# Side-chain replacements in a minibinder against a DUF86 protein

The target is a DUF86 domain-containing protein from Nitrobacteraceae: MPPTISDRLGHIDTELQNIRDVLSDKDFADFQSDRFVLAAIERFLERISEASRHIPDQLKASEPSINWRRLADLGNWLRHAYHATDARLLWEMIQRDLEPLQQFVSRARKESDR

The starting design is a 76-residue minibinder: QTFLEEAEENLEKYGEVARARVLRKSGIDASDMTIEELGDALNYVLDAEDEDDDDEEEAELVYKWLYNYLKYDRLR

Modelled complex:
């Protein structure tokens, strides 16, 4: 049975929680200097990006505050063999782009559970 | 700032390869596209599940353009 939209939203929520847990007591200097944290975060973001590709366009259009294109671009970059670690870019995306996504996922899941 | 200046320079440097990729994959002439239009077109071409890319050298340069667009767009 293929994953439902609710399953896809749950996958995004799980990865968002993983990022929050890993970074809960870390600042940028901690993040930048720990290659294991960086690798884990890249993996979580890649999974978020992949899951977001399966969200229907109509649902994405209902939340224009999220830059869905940038989220897709992130995944394309992270999956490519030529990419290099860029802690500043990743940190800025985490700090600025994930909060609207979290709010959307929380809202969309409540609507789905009705 | 230095990151943004470098990103802008690289967007120009790799721009011809990115525009050529859009033309080859979509048939659309990208010569006059703005950076944002080119980013949208390229995202569509890369996100569509296409055949494997035969040209690894071109792909490397295209992904360099994409990375610099991501930096420019986010850090601007």
């Amino acid at each position: 049975m293929p994953p439902t939209i609710s399953d896809r939203l749950g996958h995004i929520d799980t990865e968002l929680q993983n990022i929050r847990d890993v970074l809960s007591d870390k600042d940028f200097a901690d993040f930048q200097s720990d290659r294991f944290v960086l690798a884990a975060i890249e993996r979580f973001l890649e999974r978020i990006s992949e899951a977001s590709r399966h969200i229907p366009d109509q649902l994405k259009a209902s939340e224009p505050s999220i830059n869905w294109r940038r989220l897709a671009d992130l995944g394309n970059w992270l999956r490519h063999a030529y990419h290099a670690t860029d802690a500043r870019l990743l940190w800025e995306m985490i700090q600025r782009d994930l909060e609207p996504l979290q709010q959307f996922v929380s809202r969309a899941r409540k609507e789905s559970d009705r | 700032q230095t990151f943004l200046e470098e990103a802008e320079e690289n967007l120009e440097k790799y721009g011809e390869v990115a525009r050529a990729r859009v033309l080859r994959k979509s048939g659309i002439d990208a010569s006059d596209m703005t950076i944002e239009e080119l980013g949208d077109a390229l995202n569509y071409v890369l996100d569509a599940e296409d055949e494997d890319d035969d040209d690894e050298e071109e792909a490397e340069l295209v992904y360099k353009w994409l990375y610099n667009y991501l930096k420019y767009d986010r850090l601007r």

The site is mostly helical. Binder helix 3 lies across a hydrophobic patch formed by target Leu74, Trp77, Leu89 and Met93, with target Arg70 and Arg96 alongside. Binder helix 2 meets target Arg53, Arg69 and Asp73. All structures and binding effects here come from a prediction model, and none is measured.

Each variant is built on the working design, the best so far, and compared with it.

## E56M + K71V

Binder Glu56 grazes target Tyr82, and binder Lys71 rests against target Leu89. The predicted effect on affinity is strongly detrimental. The variant has no reliable docked arrangement. Valine may lack the reach of lysine's long carbon chain, and it favors helices less, but either replacement could be responsible.

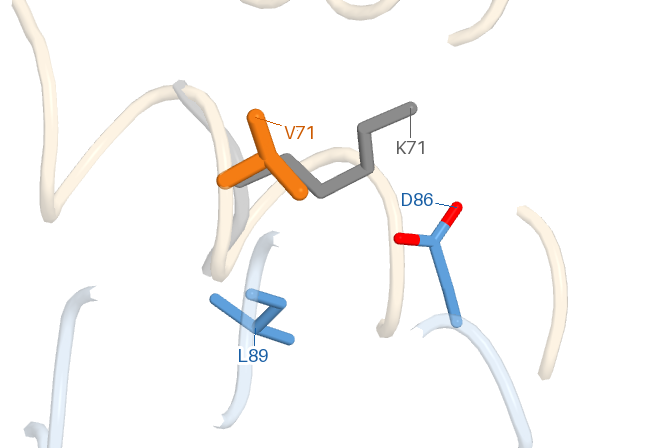
K71V near target Asp86 and Leu89, with the old side chain gray, the new one orange and target residues blue. Here and below, any dashes link polar atoms that lie close in one sampled model; the discussion ignores those that don't recur across predictions.

## Y44W + L75R

Binder Tyr44 has no consistent partner, while binder Leu75 touches target Glu92. The pair leaves the design a much weaker predicted binder. Its placement becomes uncertain, possibly because another arginine is unwelcome near target Arg70 and Arg96.

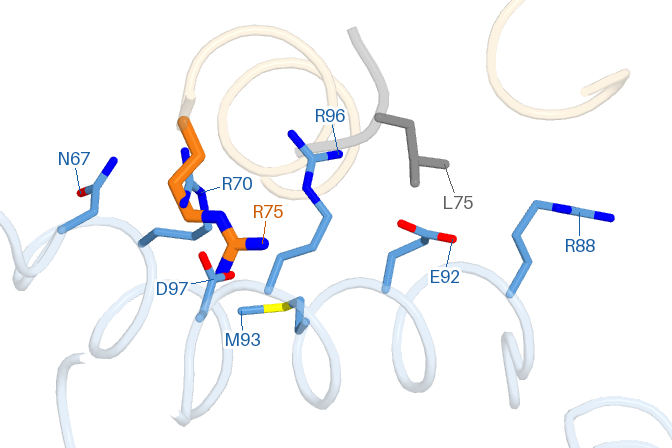
L75R laid onto the earlier design's pose, with target Arg70, Glu92 and Arg96.

## D40Y + Y63W

Binder Asp40 forms a salt bridge with target Arg69, and binder Tyr63 lies against target Asn76 and His80. If we introduce both replacements, we can expect much looser binding. No dependable complex emerges. Tyrosine cannot replace the charge pairing, and tryptophan may be too bulky.

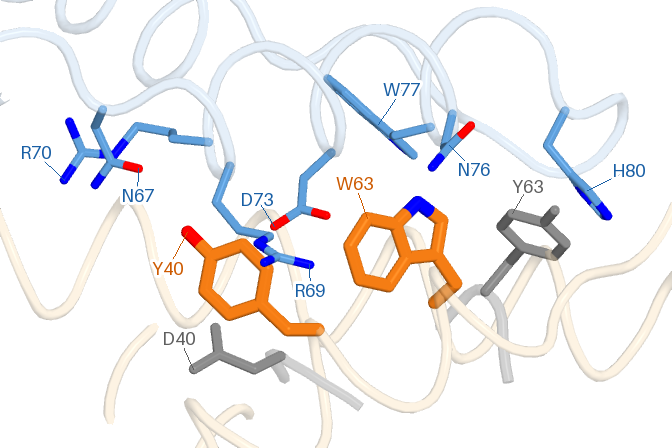
Y63W and D40Y laid onto the earlier design's pose, with target Arg69, Asn76, Trp77 and His80.

## D40W + D47Y

Binder Asp40 and Asp47 pair with target Arg69 and Arg53, respectively. The computed effect on affinity is severely detrimental. The binder cannot be placed with confidence, plausibly because neutral aromatic rings deprive helix 2 of its salt bridges.

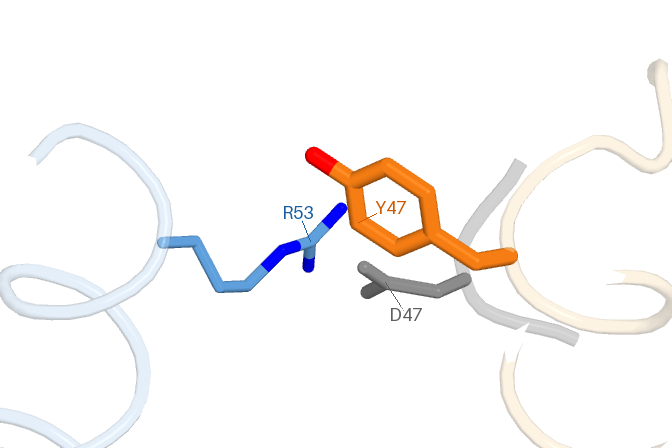
D47Y laid onto the earlier design's pose, beside target Arg53.

## N43R + R74W

Binder Asn43 touches target Arg69 and hydrogen-bonds to target Asp73. Binder Arg74 lies over target Leu89 and Met93 and pairs with target Asp97, close to the target's Arg70 and Arg96. These replacements leave a far weaker binder in the prediction. With no trustworthy pose, lost polar contacts and added bulk are only possible causes.

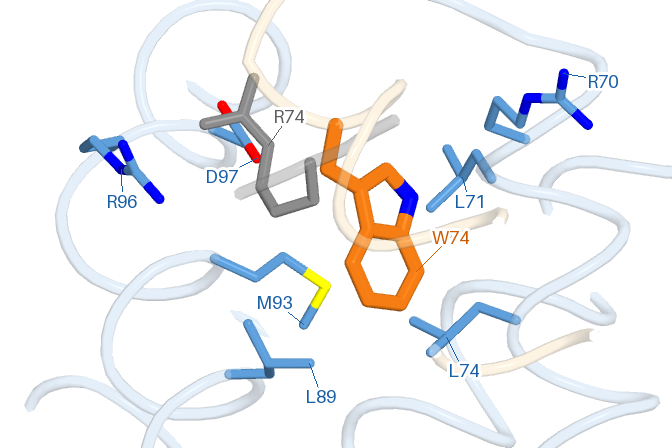
R74W among target Arg70, Leu89, Met93, Arg96 and Asp97.

## E60L + D73E

Binder Glu60 contacts target Tyr82, and binder Asp73 forms a salt bridge with target Arg70. If we make these changes, the model gives much looser binding. The docking is unresolved, so contacts offer no explanation. Glutamate keeps the charge at binder position 73, though its extra length may matter.

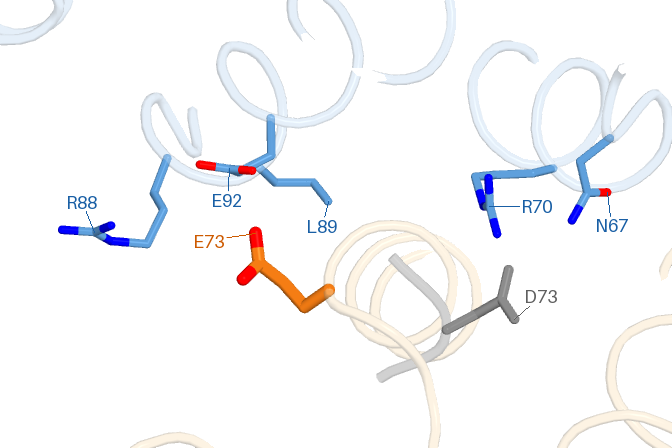
D73E laid onto the earlier design's pose, near target Asn67 and Arg70.

## A59F + L70Q

Binder Ala59 brushes target His80, while binder Leu70 nestles among target Arg70, Leu74, Leu89 and Met93. The expected effect on affinity is strongly detrimental. No convincing complex forms. Burying a polar amide among greasy side chains is a likely cost, although the phenylalanine could also crowd the interface.

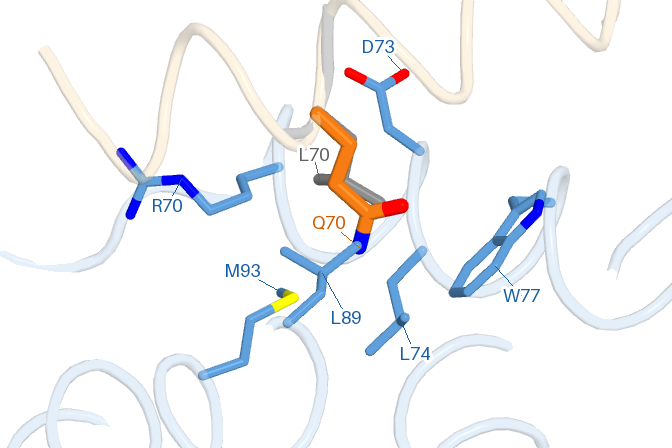
L70Q laid onto the earlier design's pose, with target Leu74, Trp77, Leu89 and Met93.

## F3E + R74L

Binder Phe3, in helix 1, makes no lasting target contact. Binder Arg74 pairs with target Asp97 but also sits near target Arg70 and Arg96. The pair leaves the design a stronger predicted binder, and this variant replaces the start as the working design.

Binder Leu74 lies against target Arg70 and Met93, with a backbone hydrogen bond to target Arg96. Binder Leu70 gains target Trp77 while losing target Arg70. Removing charge repulsion while keeping hydrophobic contact probably outweighs the lost salt bridge. Binder Glu3 has no regular partner, but its contribution cannot be separated out.

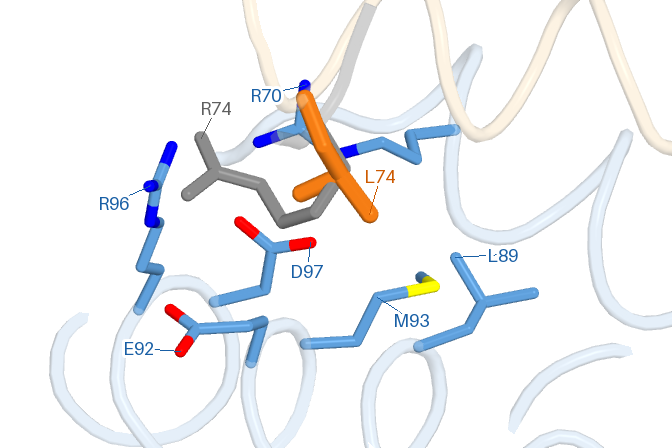
R74L with target Arg70, Met93, Arg96 and Asp97.

## Y67I + Y69D

Binder Tyr67 touches target Trp77 and Leu89 and hydrogen-bonds to target Asp86, while binder Tyr69 hydrogen-bonds to target Arg69. If we replace both, we can expect much looser binding.

The binder shifts. Its Ile67 keeps the hydrophobic partners but loses target Asp86, and its Asp69 sits near the like-charged target Asp73. Binder Leu70 also loses target Leu74 and Leu89, so repulsion and poorer packing may both contribute.

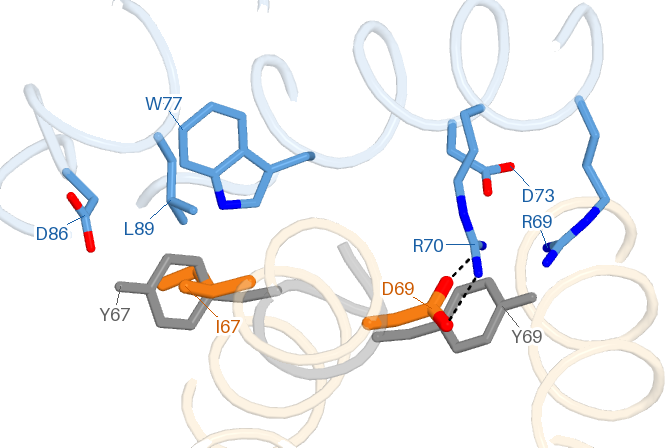
Y67I and Y69D with target Arg69, Asp73, Trp77, Asp86 and Leu89.

## L46Y + Y67S

Binder Leu46, in helix 2, touches target Asn76, and binder Tyr67 spans target Trp77, Asp86 and Leu89. The modelled effect on affinity is detrimental.

In a shifted pose, binder Tyr46 reaches target Arg79 and His80, and binder Ser67 hydrogen-bonds to target Trp77. These gains apparently do not repay the lost reach of the old ring or the broken salt bridge between binder Asp47 and target Arg53.

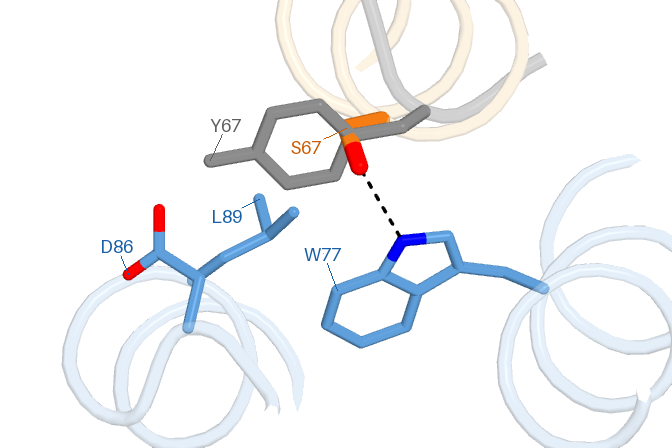
Y67S with target Trp77, Asp86 and Leu89.

## E36D + G39E

In helix 2, binder Glu36 only skims target Arg69, while binder Gly39 makes a backbone hydrogen bond to it. These replacements leave a stronger binder by prediction, and both enter the working design.

Binder Asp36 now makes a backbone hydrogen bond to target Arg69, and binder Glu39 forms a salt bridge with it, while binder Tyr69 lets go of it. The added charge pairing seems to outweigh the new glutamate's closeness to target Asp73. Replacing glycine may also steady the helix.

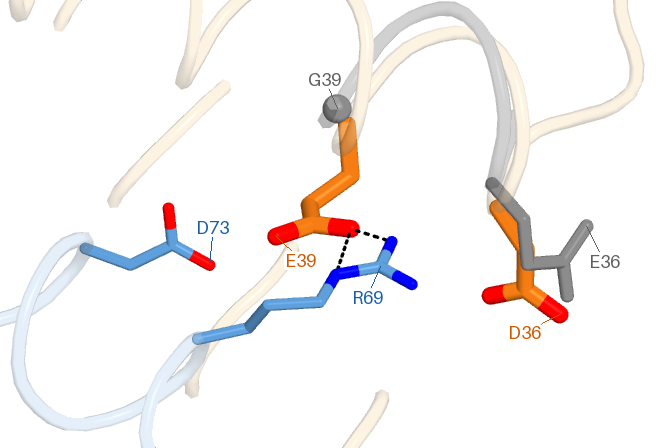
G39E and E36D beside target Arg69 and Asp73.

## A59N + Y63M

Binder Ala59 now has no persistent contact, and binder Tyr63 lies against target Asn76, Trp77 and His80. If we introduce this pair, we see tighter predicted binding, so both are carried forward.

Binder Met63 keeps target Trp77 and His80 and exchanges target Asn76 for Ala81. A flexible, nonpolar chain may fit this surface better than a rigid ring. Binder Asn59 merely brushes target His80, though it may share the credit.

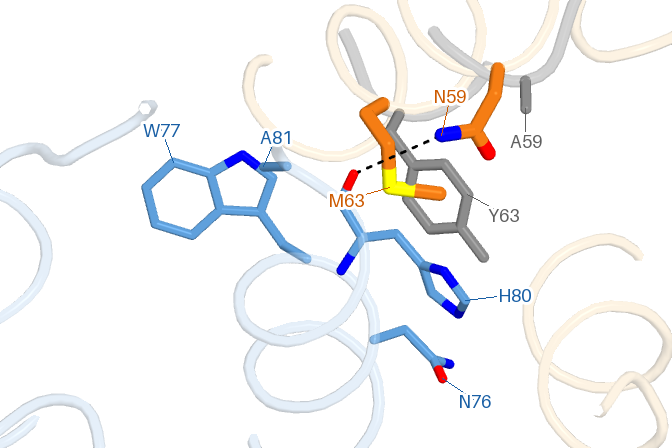
Y63M and A59N with target Asn76, Trp77, His80 and Ala81.

## E39I + D73E

Binder Glu39 and Asp73 form salt bridges with target Arg69 and Arg70, respectively. The predicted effect on affinity is strongly detrimental.

Binder Ile39 still touches target Arg69 and Asp73 but has no charge to pair. Binder Glu73 keeps its salt bridge and adds a hydrogen bond to target Asn67. Losing the acid at 39 is a plausible cost, but binder Asp36 picks up a bridge to target Arg69, so the contacts explain the drop only partly.

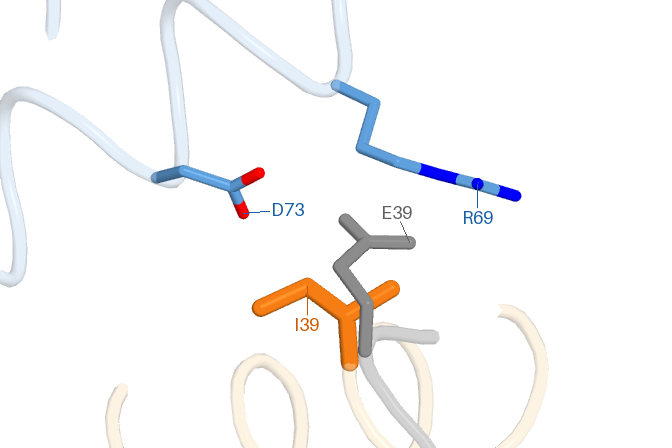
E39I beside target Arg69 and Asp73.

## E39M + D73S

The same binder acids, paired with target Arg69 and Arg70, now become neutral. This leaves a much weaker binder in the model. Binder Met39 touches only target Asp73, and binder Ser73 hydrogen-bonds to target Arg70. Neutral hydrogen bonds are probably a poor substitute for the salt bridges.

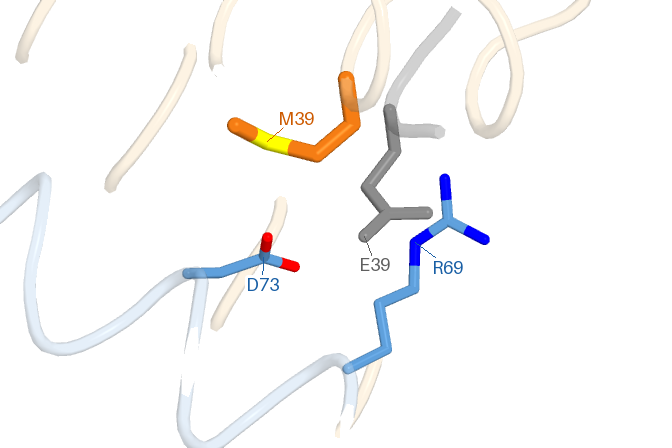
E39M beside target Arg69 and Asp73.

## L46V + L70G

Binder Leu46 touches target Asn76, and binder Leu70 sits among target Arg70, Asp73, Leu74, Trp77 and Leu89. If we shorten both, we can expect far looser binding. The model cannot settle on a complex. Glycine likely leaves a cavity at the center of the interface, and both new residues favor helices less than leucine does.

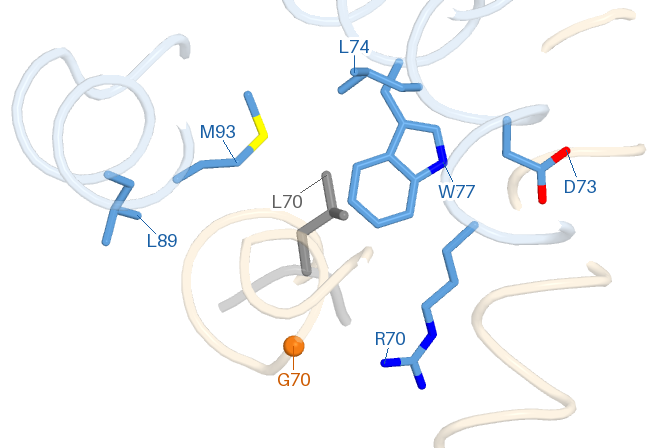
L70G with target Arg70, Leu74, Trp77 and Leu89.

## L46S + L74I

Binder Leu46 meets target Asn76, while binder Leu74 contacts target Arg70, Met93 and Arg96. The computed effect on affinity is strongly detrimental.

Binder Ile74 keeps those partners and adds target Glu92, but binder Ser46 loses touch with the target. The binder's Asp36 and Asp47 also lose their bonds to target Arg69 and Arg53. This suggests a loosened helix 2, without excluding a cost from isoleucine's different branching.

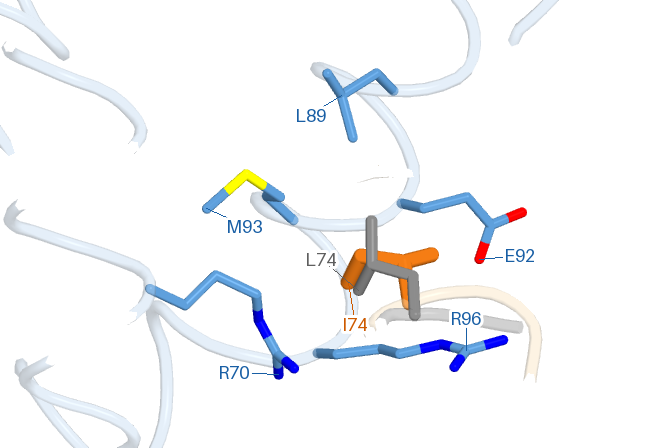
L74I with target Arg70, Glu92, Met93 and Arg96.

## M63Q + L74R

Binder Met63 covers target Trp77, His80 and Ala81, and binder Leu74 meets target Arg70, Met93 and Arg96. The pair leaves the design a far weaker predicted binder. Binder Gln63 retains only target His80, and binder Arg74 turns to pair with target Glu92. That salt bridge apparently cannot make up for the nonpolar contact lost at both positions.

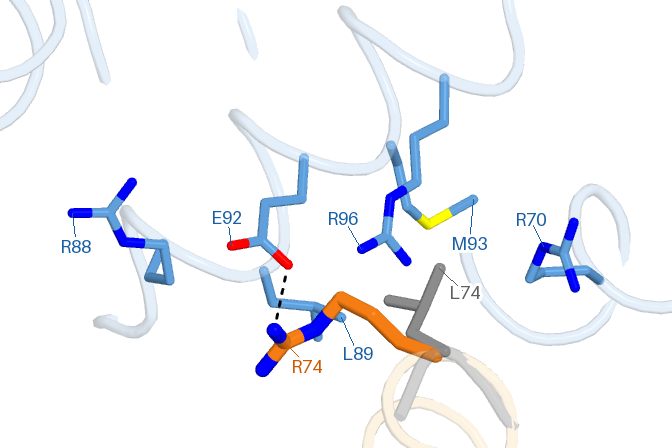
L74R with target Arg70, Glu92, Met93 and Arg96.

## D47Q + L66K

Binder Asp47 pairs with target Arg53, and binder Leu66 lies along target Asp73, Asn76 and Trp77. If we introduce these replacements, the prediction is much looser binding.

Binder Gln47 disengages. Binder Lys66 forms a salt bridge with target Asp73, which loses its hydrogen bond to binder Asn43, and binder Glu3 pairs with target Arg88. The new bridges seem worth less than the old one and the leucine's packing.

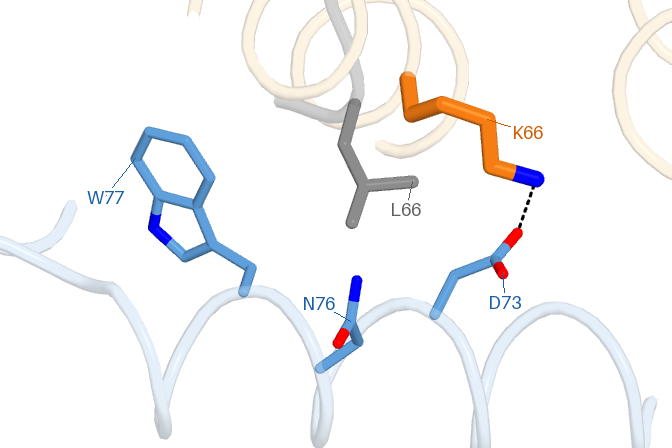
L66K with target Asp73, Asn76 and Trp77.

## D36A + Y69N

Binder Asp36 makes a backbone hydrogen bond to target Arg69, and binder Tyr69 just reaches target Asp73. The expected effect on affinity is strongly detrimental.

Neither new residue holds a contact, the binder shifts, and its Glu39 switches from target Arg69 to Arg70. The old residues may help set the pose, though their modest contacts hardly explain so large a loss.

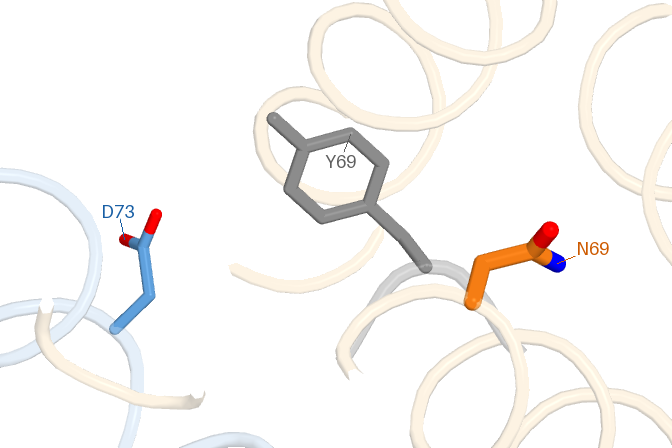
Y69N near target Asp73.

## F3E + E36D + G39E + A59N + Y63M + R74L

The best design overall carries these replacements. It ranks far above the start, and its interface is confidently predicted.

Its sequence is: QTELEEAEENLEKYGEVARARVLRKSGIDASDMTIDELEDALNYVLDAEDEDDDDEEENELVMKWLYNYLKYDLLR

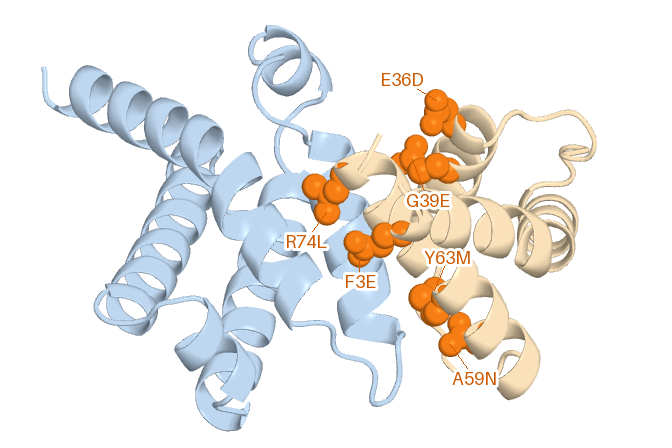
The whole final complex, with the target pale blue, the binder pale orange and side chains that differ from the start as orange spheres.

## What this target wants from a binder

The predictions favor a hydrophobic face on binder helix 3. Binder Leu70 sits centrally against target Leu74, Trp77 and Leu89, supported by binder Leu66 and a flexible Met63. Binder Tyr67 combines ring packing with a hydrogen bond to target Asp86, and binder Leu74 offers an uncharged surface to target Arg70, Met93 and Arg96.

Around that face, they favor acids opposite the target's arginines: binder Glu39 and Asp40 for target Arg69, binder Asp47 for target Arg53, and binder Asp73 for target Arg70. The binder's Asp36, Asn43 and Leu46 appear to help seat helix 2.

The predictions argue against neutralizing those acids, shrinking the hydrophobic residues or making them polar, and placing positive charge near target Arg70 and Arg96. An extra salt bridge seems a poor trade when it costs packing. Because the replacements come in pairs, each single-position preference remains an inference.